# A three-helix minibinder on a Pseudomonas HNH nuclease domain-containing protein

The surface covered by the starting binder was a largely hydrophobic stretch of helix, flanked by loops and edged with charged side chains. It belonged to the target, an HNH nuclease domain-containing protein from Pseudomonas, and the binder was a 74-residue chain of three helices. All structures and binding changes described here were predicted by computer, with none measured at the bench.

Target sequence: MQHTDKAIAEFDPDFFRYSERFYYDPVSGFLFWKHTGNKNWDQKYANKLAGCLHTDKGCGKCYYIVSVKGLCTTKKQHRIIFLLMTGRWPKHIDHINGNGADNRWCNLREVSWAENSKNYARRSDNKSGVPGIYIRAGRYRVIAKEGGRAIGLGTFNHLFDAACVKKSHEARNGYHANHGRSSGIFDRAAIEAAGVTVRG

Starting binder: MTKEELVEQIIKELKELIKEAKEKGKEGFILELLKENVKLGKAIREKGVKNVSNKKLEKLILMYYAANRMLAKQ

In silico complex, binder last:
Amino acid sequence: MQHTDKAIAEFDPDFFRYSERFYYDPVSGFLFWKHTGNKNWDQKYANKLAGCLHTDKGCGKCYYIVSVKGLCTTKKQHRIIFLLMTGRWPKHIDHINGNGADNRWCNLREVSWAENSKNYARRSDNKSGVPGIYIRAGRYRVIAKEGGRAIGLGTFNHLFDAACVKKSHEARNGYHANHGRSSGIFDRAAIEAAGVTVRG
Amino acid sequence: MTKEELVEQIIKELKELIKEAKEKGKEGFILELLKENVKLGKAIREKGVKNVSNKKLEKLILMYYAANRMLAKQ
Repeated sequence: MQHTDKAIAEFDPDFFRYSERFYYDPVSGFLFWKHTGNKNWDQKYANKLAGCLHTDKGCGKCYYIVSVKGLCTTKKQHRIIFLLMTGRWPKHIDHINGNGADNRWCNLREVSWAENSKNYARRSDNKSGVPGIYIRAGRYRVIAKEGGRAIGLGTFNHLFDAACVKKSHEARNGYHANHGRSSGIFDRAAIEAAGVTVRG
Repeated sequence: MTKEELVEQIIKELKELIKEAKEKGKEGFILELLKENVKLGKAIREKGVKNVSNKKLEKLILMYYAANRMLAKQ
């Protein structure tokens, strides 16, 4: 990642320490080891994937970690990635698609502690039945992608209003909305609303 | 996009899906669901979006996405 000289002067000092050790590919999401100048170490590790996948024993969540001697601020690769891309440490990182092993830049966004907890719950049980529209405290929040990042398009009291906004965004971006149709609850509710009984 | 515009778009897209389903020889529940969804859209259009409940609008959009998902699985 290239940064202007002016922007670099304002970066967290940790940026320089971590950027000496890692190369990040935003398209693949992979973090790679740089050369260190130590011949034996470089032969084993340079230009290879850094770290490993960690699984949280309590909740089963996965995310990539890495340990670097002398660099102990964090082991979480998504936090290091944010530092490398922005020059500052993030608050909290949300994986937009809910997959903690997917560290592509387009799948990472910074969130508050409160939002991070709500994003987790939203992805497990708050679906509205319309892709990209989520139920939050009895209201409908529209989330869309622009340039590979999730953006909020607003929160609405009624699902149809949220759908109008979603469809407007799709029309502006030439987007066809046929993805994200995996909810069995949505299918049953829509069938019942149509007055048709479905047998197995 | 206004509510009126979305209703019109849903009706148009549902009619296209019905044509596709018929051309591919698909019959039964999904074709009936598509037809009922068109009927609902037309009823909302005729009465005027301002004159129907938000629950009826909600039914239309939910049925639309359900039909799309079911047709995509086939």

Binder helices 1 and 3 met over the target's Phe160, surrounding it with Leu6, Val7, Ile10, Leu57 and Ile61. Further along helix 3, Leu62 and Tyr65 reached the target loop from Gly129 to Pro131. Each design was made from, and compared with, the current lead, which at first was the starting binder.

## The Phe160 patch and its rim

Ile10Gln + Leu33Val + Ile61Tyr sent computed binding sharply down. Binder Ile10 had rested on the target's Phe160, and Ile61 on Leu159, Phe160 and Ala163, while Leu33 had no regular partner. The variant could not be placed reliably. A polar amide and a bulky phenol may both have fitted badly in this greasy cluster, but their effects could not be separated.

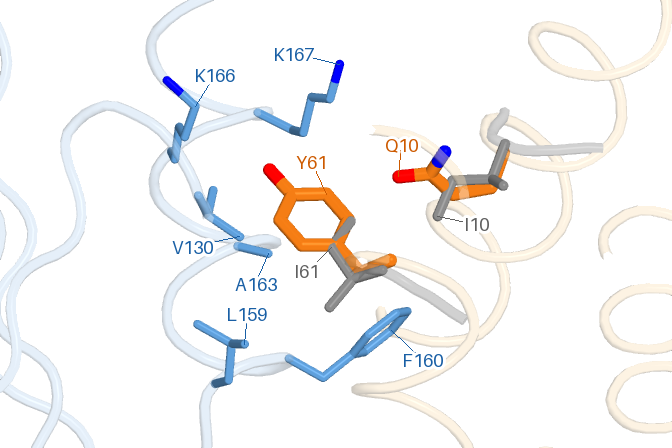
Ile61Tyr and Ile10Gln overlaid on the earlier pose near target Leu159, Phe160 and Ala163, with old side chains in gray, new ones in orange and target residues in blue. In every panel, a dashed line is a polar contact in that particular model; the text follows the consensus of the predictions, so the two can differ.

Gln9Glu + Leu57Phe + Leu62Ser was strongly disfavored by the calculation, and its position on the target was uncertain. Gln9 had only grazed the target's Lys167, but Leu57 had lain against Phe160, and Leu62 against Gly129 and Leu159. Serine probably left too little nonpolar surface, and the new ring may have crowded its neighbors.

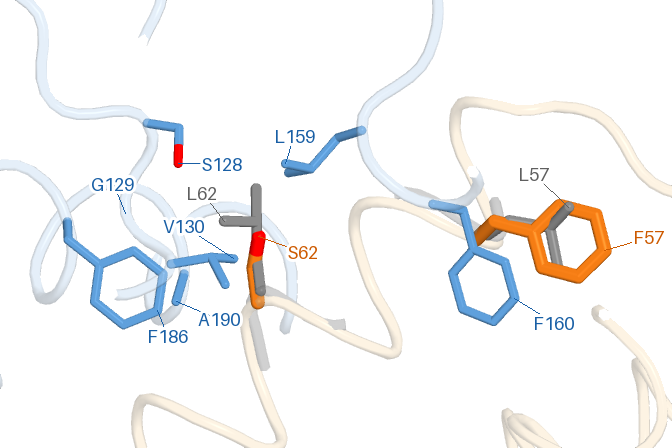
Leu62Ser and Leu57Phe on the earlier pose, with target Gly129, Leu159 and Phe160.

Glu13Asp + Asn68Leu raised computed binding and became the current lead. Shortening Glu13 removed its salt bridge to the target's Lys167, and Leu68 gave up the faint contact of Asn68 with Arg181. The binder shifted, bringing its Phe29 against the target's Phe32, Asn47 and Lys48. Neither new side chain held a lasting contact, so any benefit was presumably indirect.

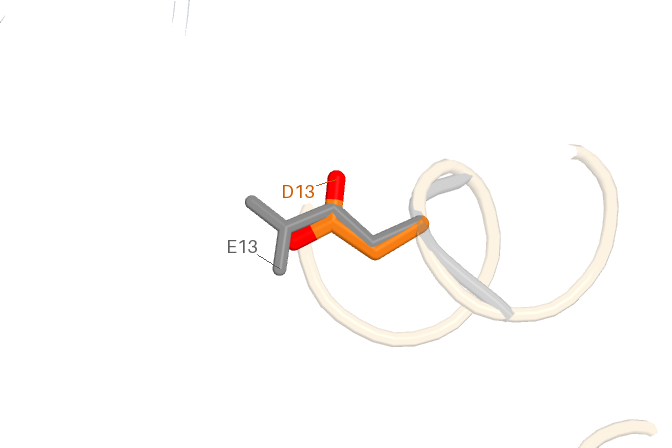
Glu13Asp, with the old binder laid onto the new pose and no target residue near enough to be drawn.

## Helix 3 along the Gly129 loop

With Tyr65Ile + Arg69Asp, computed binding went down. In the current lead, Tyr65 covered the target's Val130 and Pro131 and hydrogen-bonded to Lys167; isoleucine met Val130 and Phe186 instead. Arg69 had paired with the target's Asp25, leaned on Val27 and bonded to the Gly129 backbone, whereas aspartate only brushed Arg188 and Val198. The binder moved, and its helix 2 picked up the target's Val111 and Trp113. Either set of lost contacts could have contributed.

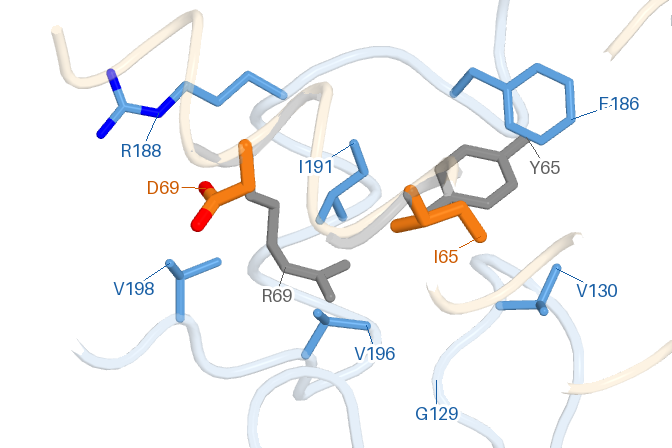
Tyr65Ile and Arg69Asp, the old binder laid onto the new pose, with target Val130, Phe186, Arg188 and Val198.

Tyr65Asp + Ala66Gly + Arg69Met was far less likely to bind, by the model, which found no dependable placement. It put a charge where the ring had covered the target's Val130 and Pro131, and removed the arginine that paired with Asp25. Ala66 had touched the target's Phe30, and glycine there may also have loosened helix 3.

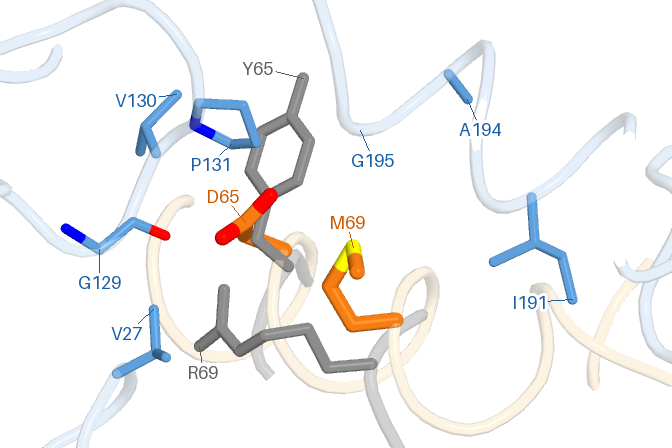
Tyr65Asp and Arg69Met overlaid on the earlier pose beside target Val27, Gly129, Val130 and Pro131.

The calculation also weighed heavily against Ala21Leu + Tyr65Phe, leaving its binding mode unresolved. Phenylalanine kept the ring but lacked the hydroxyl for a hydrogen bond to the target's Lys167. That loss may have mattered, though so might the extra bulk at binder position 21, where alanine had just reached the target's Phe186.

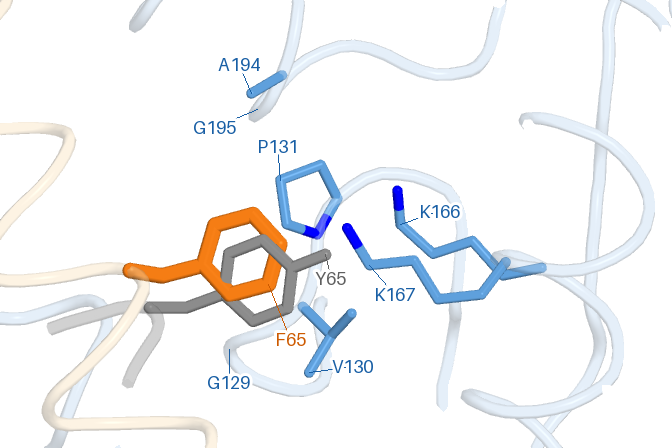
Tyr65Phe on the earlier pose, near target Val130, Pro131 and Lys167.

## Contacts across the three helices

Computed binding fell steeply for Leu6Asp + Phe29Tyr + Glu58Gln, and no trustworthy complex emerged. Leu6 had nestled among the target's Phe160, Ala163, Cys164 and Lys167, a setting likely to penalize a carboxylate. Glu58 had lain on Leu159, with a salt bridge to Arg104 and a hydrogen bond to Tyr140; glutamine would lose that bridge while easing repulsion from the target's Asp102. Tyr29 added a hydroxyl to the ring beside the target's Phe32.

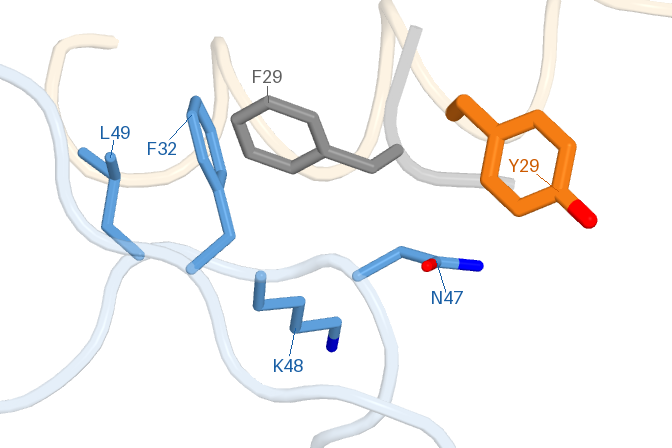
Phe29Tyr overlaid on the earlier pose, with target Phe32, Asn47, Lys48 and Leu49.

Leu62Lys + Tyr65Ile was disfavored by the calculation, and the binder docked differently. Leu62 had been seated against the target's Arg104, Gly129 and Leu159, but lysine only skimmed Tyr140 and Leu159. Ile65 met Gly129, Val130 and Leu159, without the tyrosine's contacts to Pro131 and Lys167. As with serine earlier, a polar residue seemed a poor substitute for leucine at 62, although neither was tested alone.

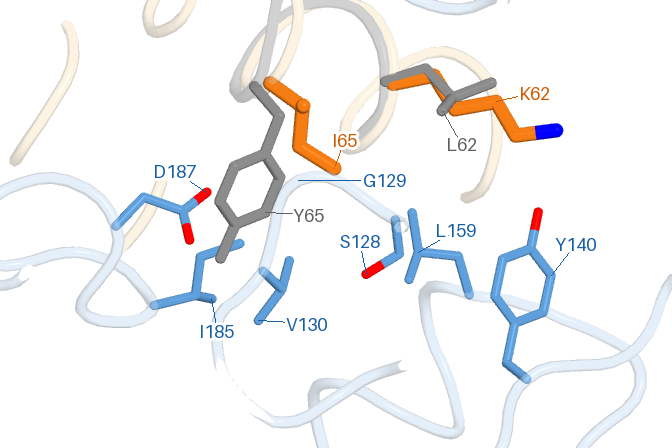
Tyr65Ile and Leu62Lys, the old binder laid onto the new pose, with target Gly129, Val130, Tyr140 and Leu159.

By the model, Phe29Val + Glu58Leu made binding much less likely. There was no reliable structure to inspect, but valine offered less surface to the target's Phe32, Asn47 and Lys48, and leucine could make neither polar contact with Arg104 and Tyr140. The result was consistent with a role for the carboxylate at 58 in this pose.

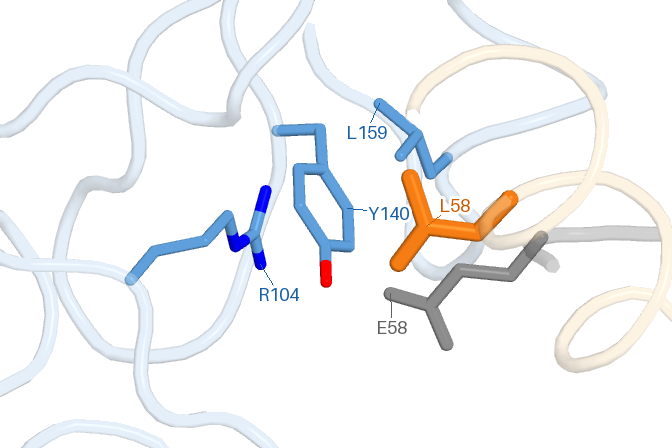
Glu58Leu on the earlier pose, beside target Arg104, Tyr140 and Leu159.

Leu6Gln + Leu17Phe + Glu32Ala brought a large drop in computed binding, with no well-defined docking. Even uncharged, a polar group probably suited the hydrophobic site by the target's Phe160 less well than leucine. The design also removed the salt bridge from binder Glu32 to the target's Lys48 and enlarged Leu17, which had lightly touched Ile185.

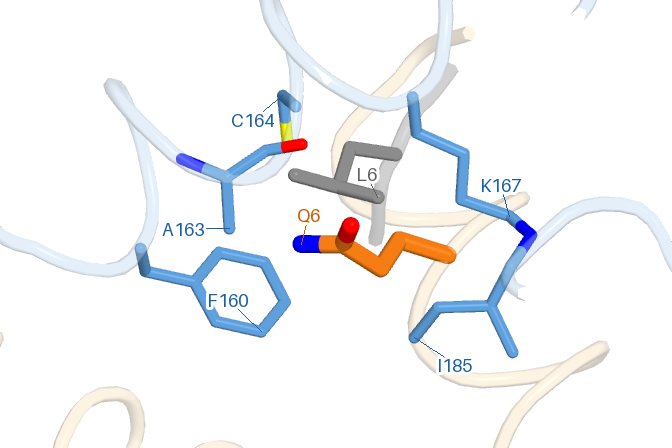
Leu6Gln among target Phe160, Ala163, Cys164 and Lys167.

Phe29Ile + Asn54Asp left computed binding about unchanged, and the current lead was kept. Asp54 lay against the target's His158 as asparagine had. Ile29 found no lasting partner, and as the binder shifted, its salt bridges from Glu32 to Lys48 and from Glu58 to Arg104 disappeared. The contacts did not explain why this cost so little, but they suggested that neither bridge, nor the Phe29 contacts, was essential at this stage.

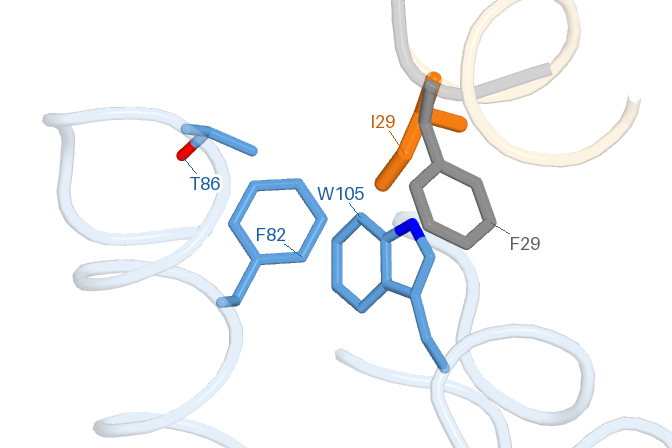
Phe29Ile, the old binder laid onto the new pose, with target Phe82, Thr86 and Trp105.

Phe29Leu + Tyr65Thr was heavily disfavored by the calculation and gave no credible pose. Leucine replaced the ring that met the target's Phe32, and threonine, short and a poor helix former, replaced the one over Val130 and Pro131. Since an aliphatic residue at 29 had just been tolerated, the loss of Tyr65 was the likelier cause.

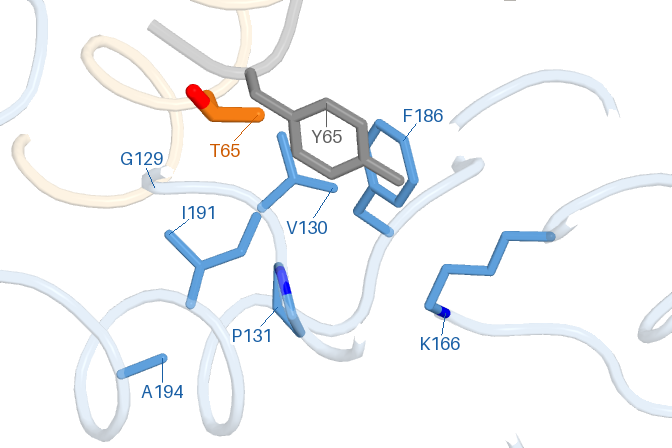
Tyr65Thr next to target Val130, Pro131 and Lys166.

## Helix 3 and the surface around Asp25

Lys59Arg + Arg69Asp sent computed binding sharply up and became the current lead. Lys59 had made no regular contact, but Arg59 took over the salt bridge to the target's Asp25 from position 69, where aspartate now hydrogen-bonded to Trp105. The binder shifted: its Phe29 left the target's Phe32 and Asn47 for Phe15 and a backbone hydrogen bond with Ser19, and its Glu27 reached Phe16.

Arg69Asp had earlier lowered computed binding alongside Tyr65Ile, so its value evidently depended on context. Keeping Tyr65 and supplying another partner for the target's Asp25 may both have helped.

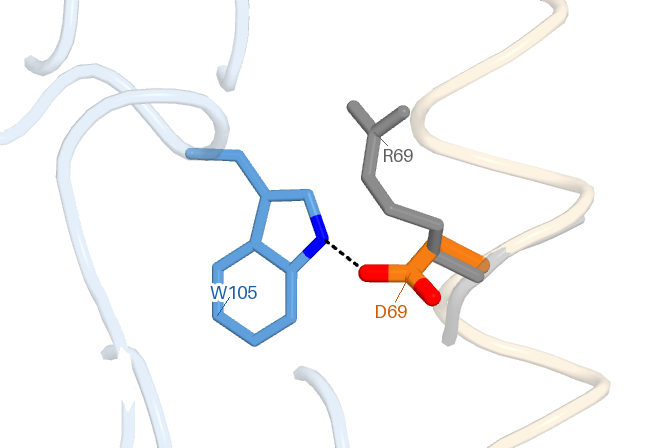
Arg69Asp, the old binder laid onto the new pose, beside target Trp105.

With Phe29Ile + Asp69Leu, the binder was far less likely to bind, by the model. Phe29 now sat among the target's Phe15, Tyr23, Tyr24, Leu84 and Met85, and isoleucine kept only Leu84 and Met85. Leu69 lost the hydrogen bond to Trp105 and met Val196 instead. The binder slid, with its Glu27 and Ile30 leaving the target's Phe11, Phe15 and Phe16. Phe29Ile had been tolerated before, so the ring may have become important only in its new pocket, though the change at 69 could also be responsible.

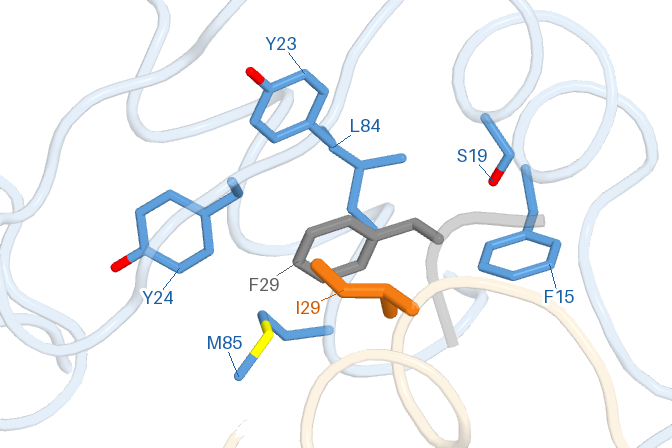
Phe29Ile with target Phe15, Tyr23, Tyr24, Leu84 and Met85.

## The flanks of helices 1 and 3

Computed binding went down a long way with Leu60Ile + Tyr64Ile + Met70Ile, which could not be docked with any certainty. Leu60 and Tyr64 had made only glancing contact with the target's Phe160 and Lys167, while Met70 had lain on Met85. Those modest contacts hardly explained the drop; adding several beta-branched residues may have strained helix 3.

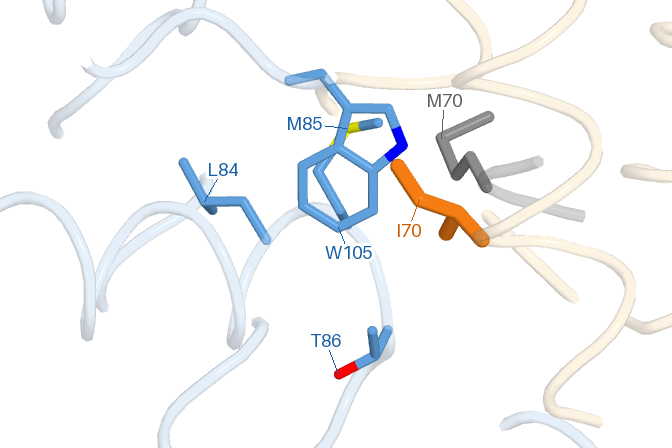
Met70Ile overlaid on the earlier pose near target Leu84, Met85, Thr86 and Trp105.

Leu6Phe + Tyr64His was strongly disfavored by the calculation. Phe6 met the same target residues as leucine, from Phe160 to Lys167, and His64 lost a marginal contact with Lys167. The larger losses lay far away, where the shifted binder's Glu27, Phe29 and Ile30 let go of the target's Phe16, Phe15 and Phe11. A bulkier residue at 6 may have tilted the bundle, though the histidine's part was unknown.

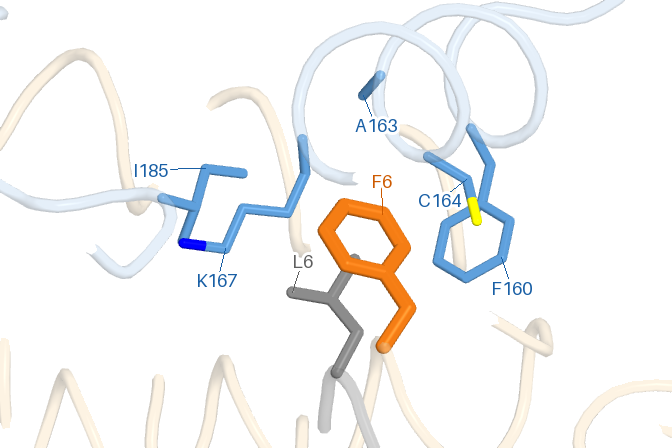
Leu6Phe against target Phe160, Ala163, Cys164 and Lys167.

## Helix 2 and its neighbors

Gly25Val + Ile30Met + Lys73Tyr was favored by the calculation and became the current lead. Binder Gly25 had offered no steady contact, whereas valine reached the target's Phe11 and Phe16. Met30 kept Phe11 and Phe15 and added Thr86. Tyr73 preserved the lysine's contacts with Thr86 and Trp105 and its backbone hydrogen bond with Arg88, and added Phe82. Binder Glu36 lost touch with the target's Tyr23. Each mutation plausibly covered more nonpolar surface, but none could be credited individually.

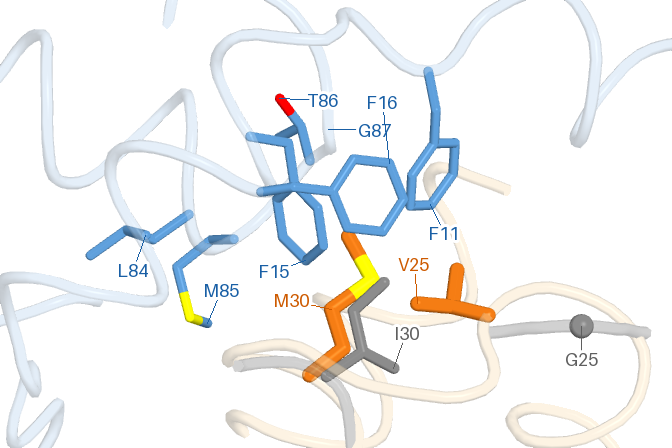
Ile30Met and Gly25Val with target Phe11, Phe15, Phe16 and Thr86.

For Phe29Trp + Leu33Phe + Arg59Gln, computed binding dropped steeply. The binder adopted another pose, with Trp29 out of the Phe15 pocket and against the target's Arg79, Pro90 and Lys91. Phe33 met Trp113 instead of Pro26 and Met85, and Gln59 lost the salt bridge to Asp25. Oversized rings, the missing charge or both could have displaced it.

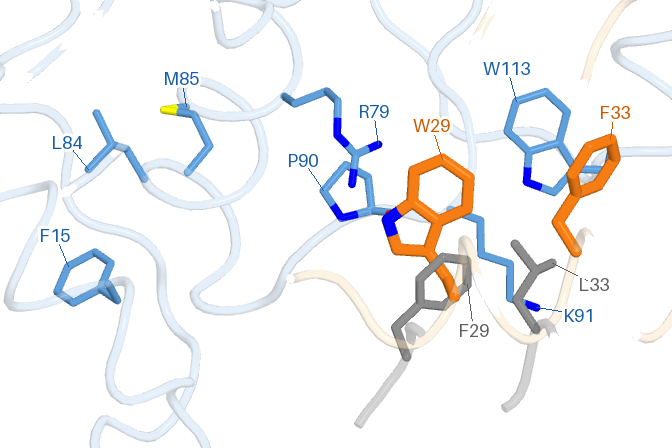
Phe29Trp and Leu33Phe, with target Phe15, Arg79, Pro90, Lys91 and Trp113.

## What the target wants from a binder

The best design carried Glu13Asp + Gly25Val + Ile30Met + Lys59Arg + Asn68Leu + Arg69Asp + Lys73Tyr. Its interface was confidently modelled, and its computed binding was far above that of the start.

Final binder: MTKEELVEQIIKDLKELIKEAKEKVKEGFMLELLKENVKLGKAIREKGVKNVSNKKLERLILMYYAALDMLAYQ

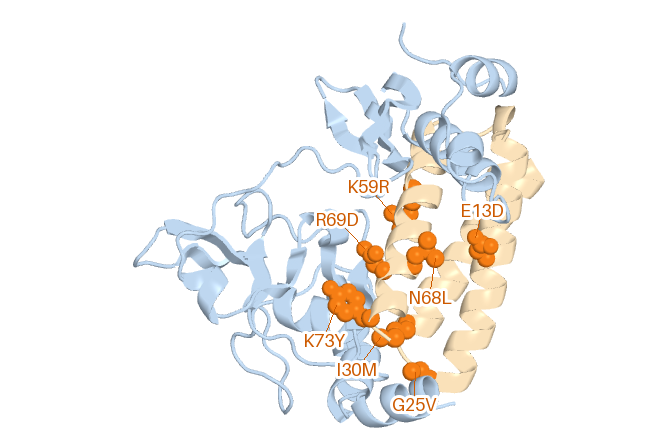
The final complex, with the target pale blue, the binder pale orange and side chains that differ from the start as orange spheres.

The predictions favored a binder spanning two hydrophobic patches. Around the target's Leu159, Phe160 and Ala163, they favored aliphatic side chains at binder Leu6, Leu57, Ile61 and Leu62, with Tyr65 over Val130 and Pro131. On the target's Phe11, Phe15, Phe16 and Met85, they favored Phe29 flanked by nonpolar Val25 and Met30, with Tyr73 nearby on Phe82 and Trp105. The preferred polar arrangement paired binder Arg59 with the target's Asp25, and binder Asp69 with Trp105.

The calculations argued against polar or bulkier residues in the Phe160 cluster, any tested replacement of Tyr65, several new beta-branched residues in helix 3, and resizing Phe29 once it occupied the Phe15 pocket. Because mutations always came in groups, these preferences were inferences from combinations, and they depended on the pose.